Target, a DUF3244 domain-containing protein: MKKVKMYISFLLFLLFASSQVKAECSSKAKDIPVYKVKKHLGTRTTEPSVTASLEQNQLTVNVGCYMGIVKVYVYGANGSLMASSSGAIEGNGLCTLDLAAFENGSYNVTVELGDMIYWGMFDI

Starting design, a 76-residue minibinder: NNNRRKKMIYKITIAGDEYELEIEVDEDSPDAKRRAIEQLAQTMFVMVPYMRRNGYSPSEIEAARQQFYAMIRRLQ

Predicted structure:
Amino acid sequence: MKKVKMYISFLLFLLFASSQVKAECSSKAKDIPVYKVKKHLGTRTTEPSVTASLEQNQLTVNVGCYMGIVKVYVYGANGSLMASSSGAIEGNGLCTLDLAAFENGSYNVTVELGDMIYWGMFDI
Amino acid sequence: NNNRRKKMIYKITIAGDEYELEIEVDEDSPDAKRRAIEQLAQTMFVMVPYMRRNGYSPSEIEAARQQFYAMIRRLQ
Repeated sequence: MKKVKMYISFLLFLLFASSQVKAECSSKAKDIPVYKVKKHLGTRTTEPSVTASLEQNQLTVNVGCYMGIVKVYVYGANGSLMASSSGAIEGNGLCTLDLAAFENGSYNVTVELGDMIYWGMFDI
Repeated sequence: NNNRRKKMIYKITIAGDEYELEIEVDEDSPDAKRRAIEQLAQTMFVMVPYMRRNGYSPSEIEAARQQFYAMIRRLQ
């Protein structure tokens, strides 16, 4: 049992260590696909626009066609809240979070516009 | 390939309110079922912290979780 776990861990380490990191996009913004969850009971609302991107460990959420408070949350893969921000949007606006201190790993971003929820996944 | 990707709508009920969930699948892909399951699981992972932040009870959160599980079971 112990030898098998050590062998598997060693193989995973070798595969990871032999992986190449493409440097060609290291300084460019990476779009984060965004999906929505919304409460919808036949009330007509203008569809907001929500996009997210990551550049040099700075997360930017762009919100358009919205008037109100935007709340942004970043969670780690373990479910821990890692960062949050909020702000008022008057038509269009940006919400920016500095993720420079974040460890490599998988994260999610959640954007709340009232009862509309947008989310995406990204890696650092 | 982008023409083949569809956004599918699923529905859940949280404390009497209906929510629409958006997932993206390539219906022609041999792994479309697996990807739909993954996206439903990812959506649940987002929604549980949302419900905690907004003061939903543990029983309401569990009821939502069971709806996600039922949708996932239906796809298997």

All structures and binding outcomes here are computed predictions, with nothing measured in the laboratory.

The site has two main parts. The binder's second strand runs alongside target Y35 to K39, pairing with it through backbone hydrogen bonds. The binder's first helix lies across a sheet surface that includes target Y73, Y75, T110, E112, I117 and W119. Each mutant makes one substitution in the reference, the best design so far, which is initially the starting design.

## Mutant 1: E20D

Might the E20D mutant be expected to bind the target more poorly?

Result: No, binding should be similar. Both residues at this second-strand position form a backbone hydrogen bond with target K38. The shorter aspartate also touches and hydrogen-bonds to target H40, without evident benefit. The reference keeps E20.

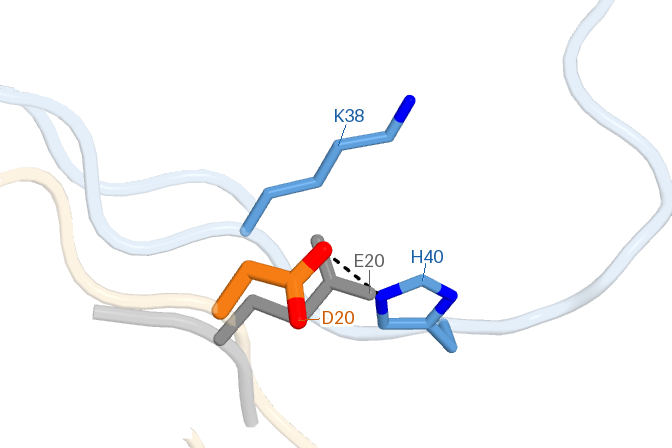
E20D beside target K38 and H40, with the old side chain gray, the new one orange and target residues blue. Throughout, dashed lines are the polar contacts of just the one model drawn; some don't hold up in repeat predictions, and the text doesn't count them.

## Mutant 2: L21V

Would L21V make the binder hold the target any differently from the reference?

Result: Yes, it is predicted to bind more strongly. Leucine and valine both rest against target V37, but new contacts appear elsewhere: binder E20 meets target K38, binder Q39 meets target Y35, and binder T43 hydrogen-bonds to target W119. Valine is smaller and well suited to strands, so it may let both strand and helix settle closer. L21V is carried forward.

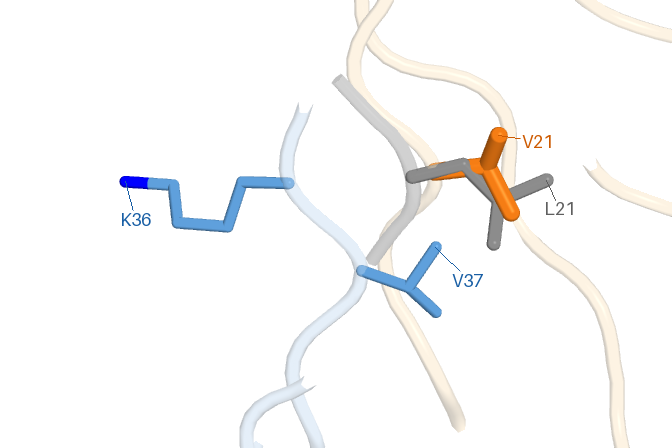
L21V near target K36 and V37, with the two binders superimposed.

## Mutant 3: Q42R

Is binding preserved in the Q42R mutant?

Result: No, predicted binding is reduced. On the first helix, glutamine lies against target W119 and M121. Arginine keeps both and also reaches target L15, so lost contacts do not explain the decline. A charge may be costly among these nonpolar side chains. Q42 stays.

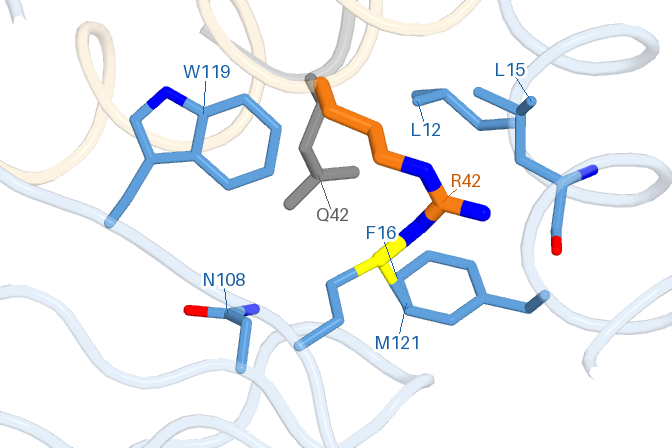
Q42R among target L15, N108, W119 and M121.

## Mutant 4: R53F

Does R53F improve complementarity at the interface?

Result: No, modelled binding worsens greatly. From the first helix, arginine leans on target Y73, hydrogen-bonds to target Y75 and forms a salt bridge with target E112. Phenylalanine can supply neither polar interaction, which plausibly explains the loss. The mutant cannot be placed reliably on the target, so its own contacts are unknown. R53 stays.

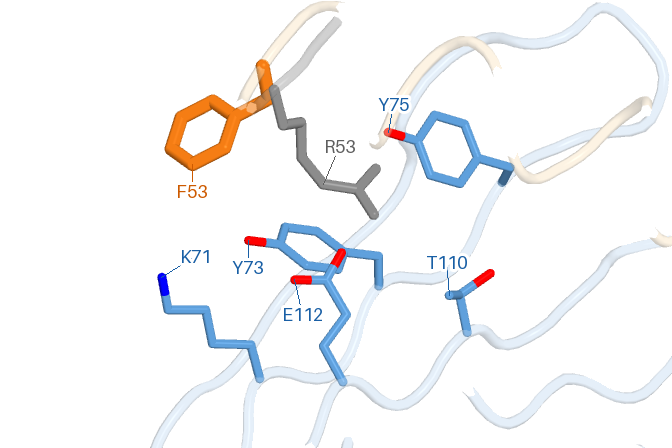
R53F superimposed on the reference pose, near target Y73, Y75 and E112.

## Mutant 5: V46F

Should we expect V46F to boost binding?

Result: No, expect a steep decline. Valine on the first helix sits against target T110 and W119, whereas phenylalanine meets target F16, Y75 and N108. Binder F45 picks up target L12 and F16, and binder Q76 hydrogen-bonds to target Y7. This rearrangement suggests that the ring is too large for valine's place and shifts the binder. V46 stays.

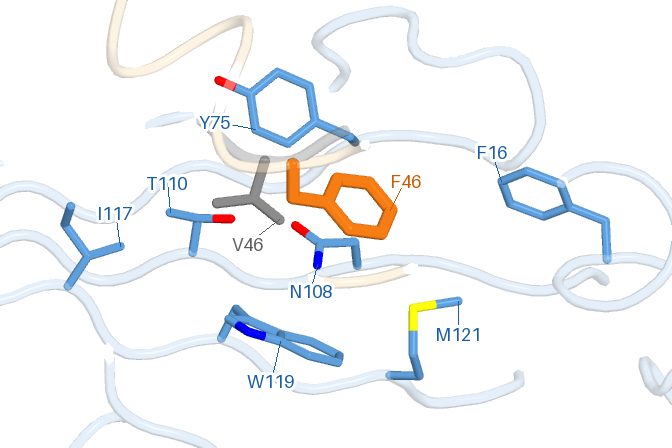
V46F with target F16, Y75, N108, T110 and W119.

## Mutant 6: K11P

Might K11P be expected to weaken binding?

Result: No, binding should be much the same. Neither residue at this first-strand position makes a lasting contact with the target. Proline often disturbs strands because it lacks a backbone NH, but no binding penalty shows here. The reference keeps K11.

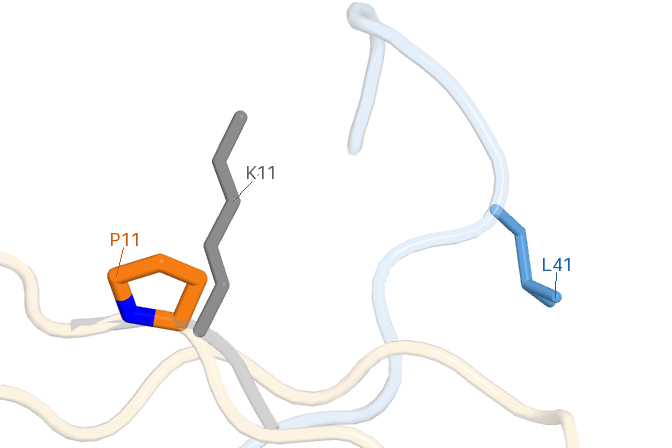
K11P shown with target L41.

## Mutant 7: Y69R

Would the Y69R mutant bind any differently from the reference?

Result: No, essentially no difference is predicted. Position 69 lies on the binder's second helix, where neither tyrosine nor arginine consistently engages the target. The added charge appears to find no partner there, and Y69 stays.

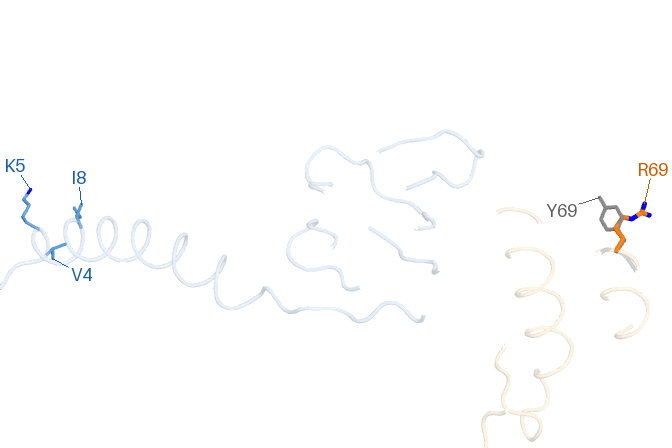
Y69R shown with target V4, K5 and I8.

## Mutant 8: Y69W

Is binding preserved with Y69W?

Result: Yes, modelled binding is essentially preserved. Tryptophan offers more nonpolar surface than tyrosine, yet it too forms no persistent target contact. With both a charge and a larger ring tolerated, this position seems to contribute little to the interface. Y69 stays.

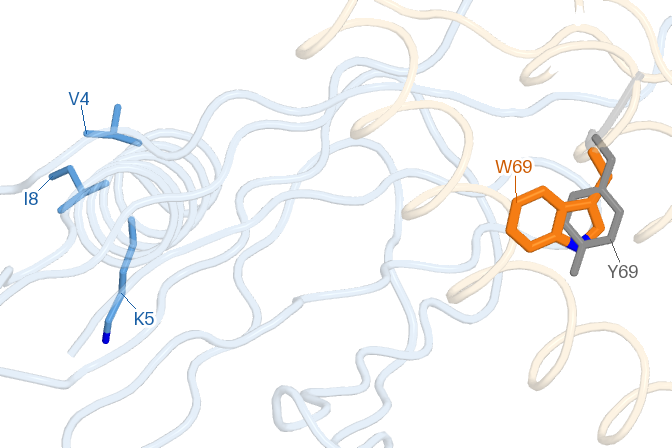
Y69W shown with target V4, K5 and I8.

## Mutant 9: E18T

Does E18T improve the fit to the target?

Result: Yes, predicted binding improves. Threonine retains the second strand's backbone hydrogen bond with target H40 and also nestles against that residue. Farther away, binder F45 gains contact with target Y75, and binder R53 gains a hydrogen bond to target Y73. The benefit may therefore come from a small adjustment across the interface. E18T joins L21V in the reference.

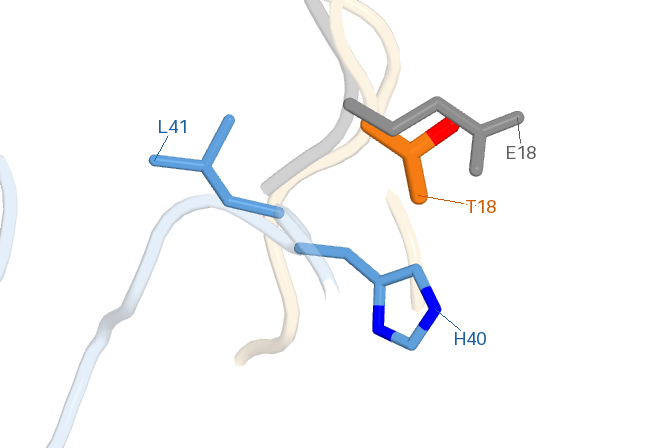
E18T beside target H40 and L41.

## Mutant 10: V46L

Should we expect V46L to strengthen binding?

Result: No, expect a large drop. Leucine keeps valine's contact with target W119 and adds target N108 and T110, while binder Q42 gains a hydrogen bond to target N108. However, binder F45 leaves target Y75 and N108, and binder R53 loses its hydrogen bond to target Y73. As with phenylalanine, extra bulk here probably disturbs how the helix sits. V46 stays.

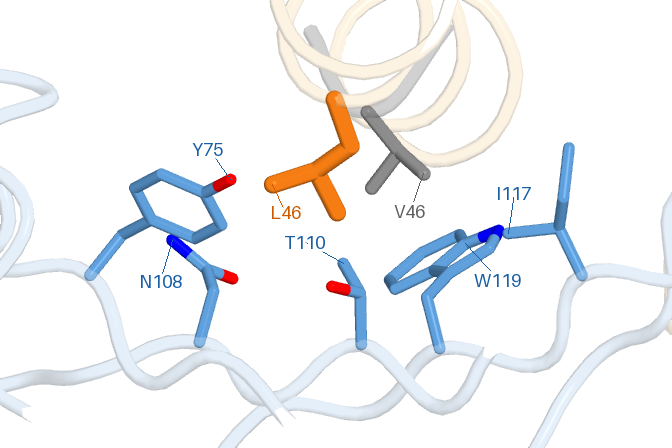
V46L among target Y75, N108, T110 and W119.

## Mutant 11: T18S

Might the T18S mutant be expected to bind less well?

Result: Yes, poorer binding is expected. Serine maintains the backbone bond with target H40 but, lacking threonine's methyl group, no longer presses against it. Binder T43 also loses its hydrogen bond to target W119, and binder F45 parts from target Y75 and N108. The effect seems to spread to the helix, though no single loss is established as the cause. T18 stays.

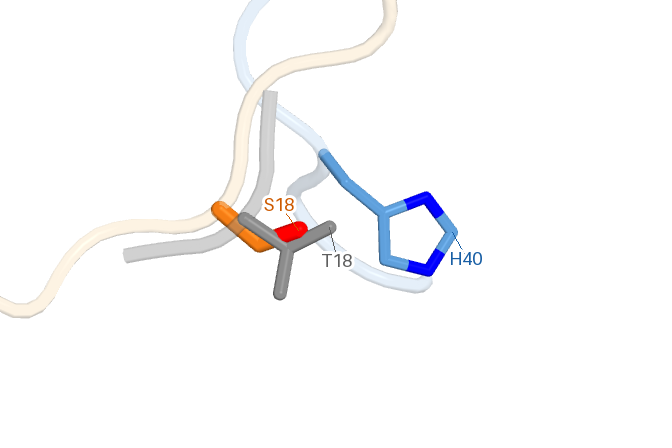
T18S beside target H40.

## Mutant 12: Y19F

Would Y19F change how strongly the binder holds the target?

Result: Yes, weaker binding is predicted. Both rings extend from the second strand along target V37, K38 and K39. The only contact lost is the distant hydrogen bond between binder R53 and target Y73. Tyrosine's hydroxyl appears to matter, but the local contacts do not show why. Y19 stays.

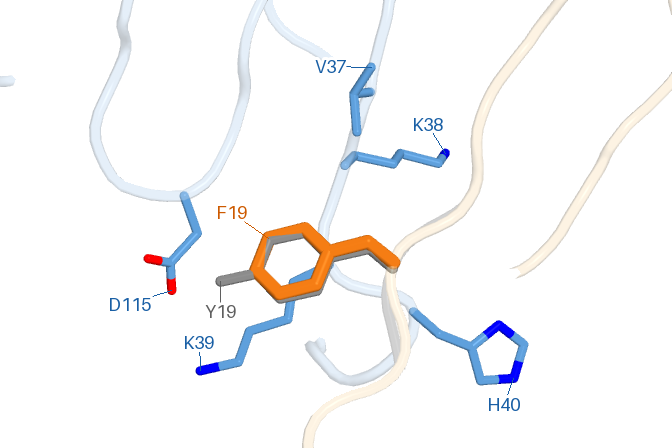
Y19F with target V37, K38, K39, H40 and D115.

## Mutant 13: Q39H

Is binding maintained in the Q39H mutant?

Result: Yes, computed binding is essentially maintained. On the first helix, histidine keeps glutamine's contact with target Y35 and adds target W119, while binder V21 regains contact with target V37. In exchange, binder T43 loses its hydrogen bond to target W119, and binder F45 loses target Y75 and N108. These changes may roughly cancel. Q39 stays.

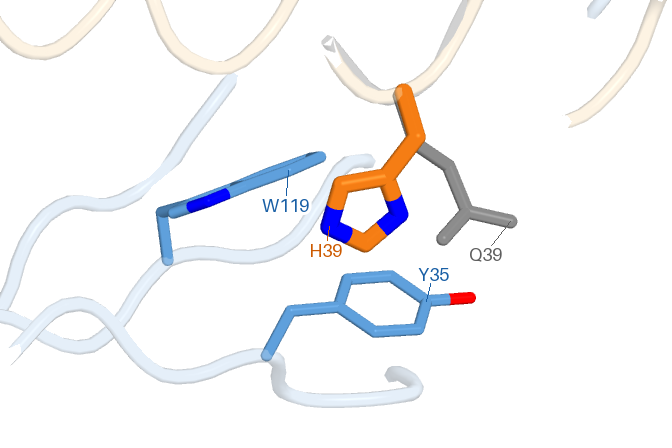
Q39H beside target Y35 and W119.

## Mutant 14: R53K

Does R53K make the interface more complementary?

Result: No, predicted binding worsens sharply. Lysine retains the salt bridge with target E112 and the contact with target Y73, but loses arginine's hydrogen bonds to target Y73 and Y75. Together with R53F, this suggests that neither charge nor a flat surface suffices. Arginine's guanidinium group combines both with several hydrogen-bond donors. R53 stays.

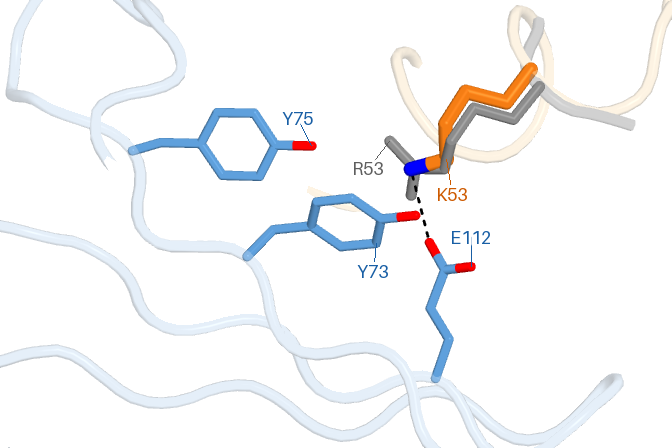
R53K with target Y73, Y75 and E112.

## Mutant 15: E38L

Should we expect a boost from E38L?

Result: No, expect a decline. Glutamate on the first helix touches target L14, whereas leucine finds no stable target contact, and binder R53 loses its hydrogen bond to target Y73. Losing the local contact may contribute. A nonpolar neighbour does not guarantee that a nonpolar replacement will reach it. E38 stays.

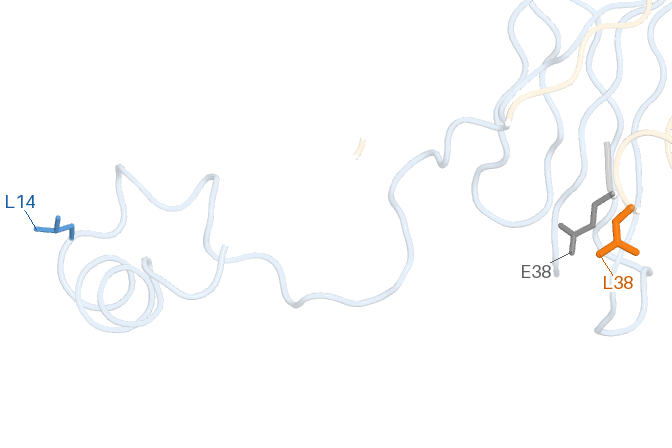
E38L shown with target L14.

## Mutant 16: P49N

Might P49N be expected to impair binding?

Result: No, the mutant should bind better. Both residues lie against target Y75. Binder Q42 gains a hydrogen bond to target N108 and binder V21 regains target V37, although binder R53 loses its hydrogen bond to target Y73, which thus appears dispensable. Replacing proline restores a backbone NH and may let the first helix sit more comfortably. P49N joins L21V and E18T in the reference.

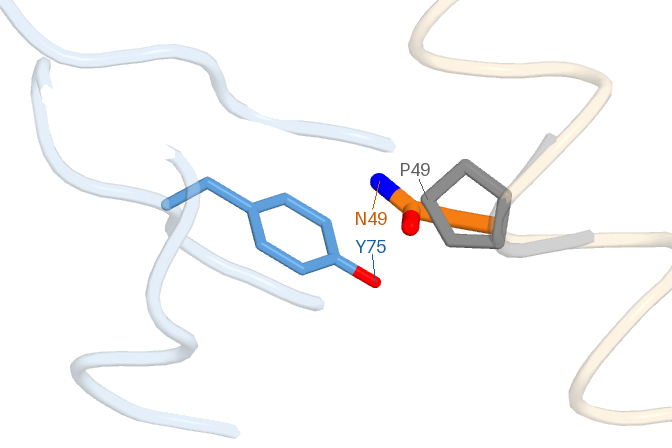
P49N beside target Y75.

## Mutant 17: Y19M

Would the Y19M mutant bind any differently from the reference?

Result: Yes, it is predicted to bind more weakly. Methionine still touches target V37 and K38 but loses tyrosine's contact with target K39. A flexible chain may cover this stretch less well than a ring. Since phenylalanine also falls short, the preference seems to be for ring and hydroxyl together. Y19 stays.

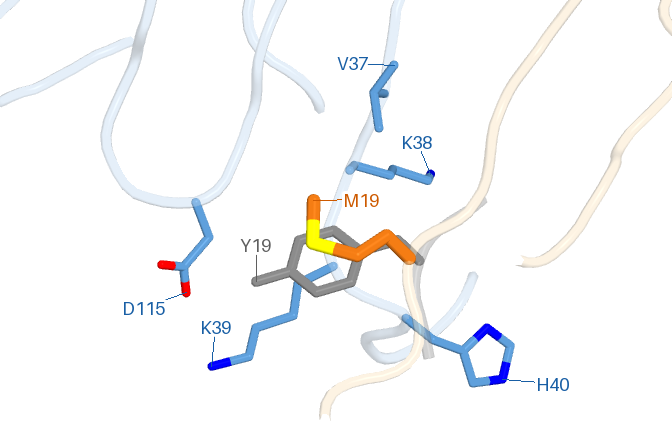
Y19M with target V37, K38, K39, H40 and D115.

## Mutant 18: T18R

Is binding preserved in the T18R mutant?

Result: Yes, predicted binding is essentially preserved. Arginine keeps the backbone bond with target H40 but gives up threonine's snug contact with it. That contact therefore cannot be essential, and the contacts leave unexplained why arginine matches threonine when serine and glutamate do not. T18 stays.

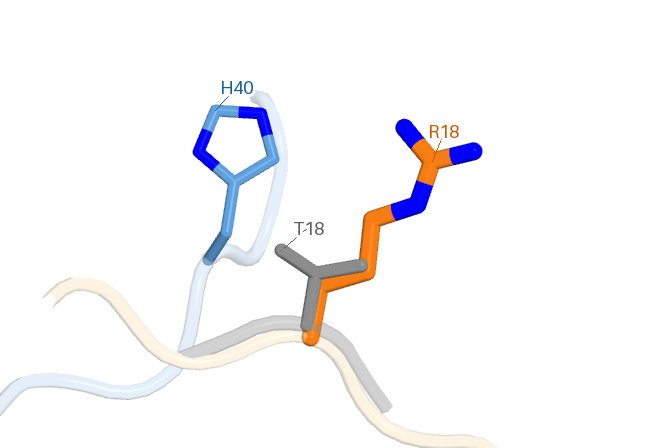
T18R beside target H40.

## Mutant 19: E20D

Does E20D improve complementarity in the current reference?

Result: No, modelled binding is about the same. Glutamate now already hydrogen-bonds to target H40 and rests against it. Aspartate keeps that bond and the backbone pairing with target K38, losing only the packing. As in the starting design, either acid seems adequate. E20 stays.

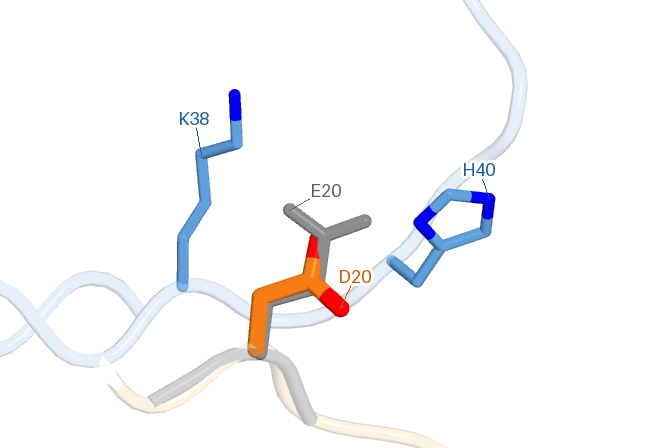
E20D beside target K38 and H40.

## What this target wants

The best design combines E18T, L21V and P49N and is predicted to bind far better than the starting design, with a confidently modelled interface.

Final sequence: NNNRRKKMIYKITIAGDTYEVEIEVDEDSPDAKRRAIEQLAQTMFVMVNYMRRNGYSPSEIEAARQQFYAMIRRLQ

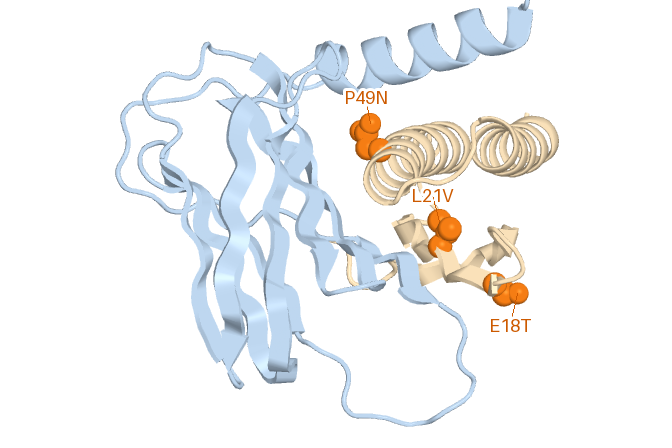
The whole final complex, with the target pale blue, the binder pale orange and the side chains of E18T, L21V and P49N as orange spheres.

The predictions favor a binder strand whose positions 18, 20 and 22 pair with the backbone of target H40, K38 and K36. Along this strand they favor threonine or arginine at 18, tyrosine at 19, either acid at 20 and valine over leucine at 21. Binder D17 adds a salt bridge with target K39, though its contribution is untested.

On the binder's first helix, the strongest predicted preferences are for a compact valine at 46, against target W119, and arginine at 53, engaging target Y73, Y75 and E112. Asparagine is favored over proline at 49, glutamine over arginine at 42, and glutamate over leucine at 38. Binder T43, F45, M47 and Y50 fill out this face, but no mutant tests them.

The predictions argue most strongly against enlarging binder V46 or replacing binder R53, even with lysine. They also disfavor serine at binder position 18 and phenylalanine or methionine at 19, while the substitutions tried at 11 and 69, which lack lasting target contacts, offer no predicted gain.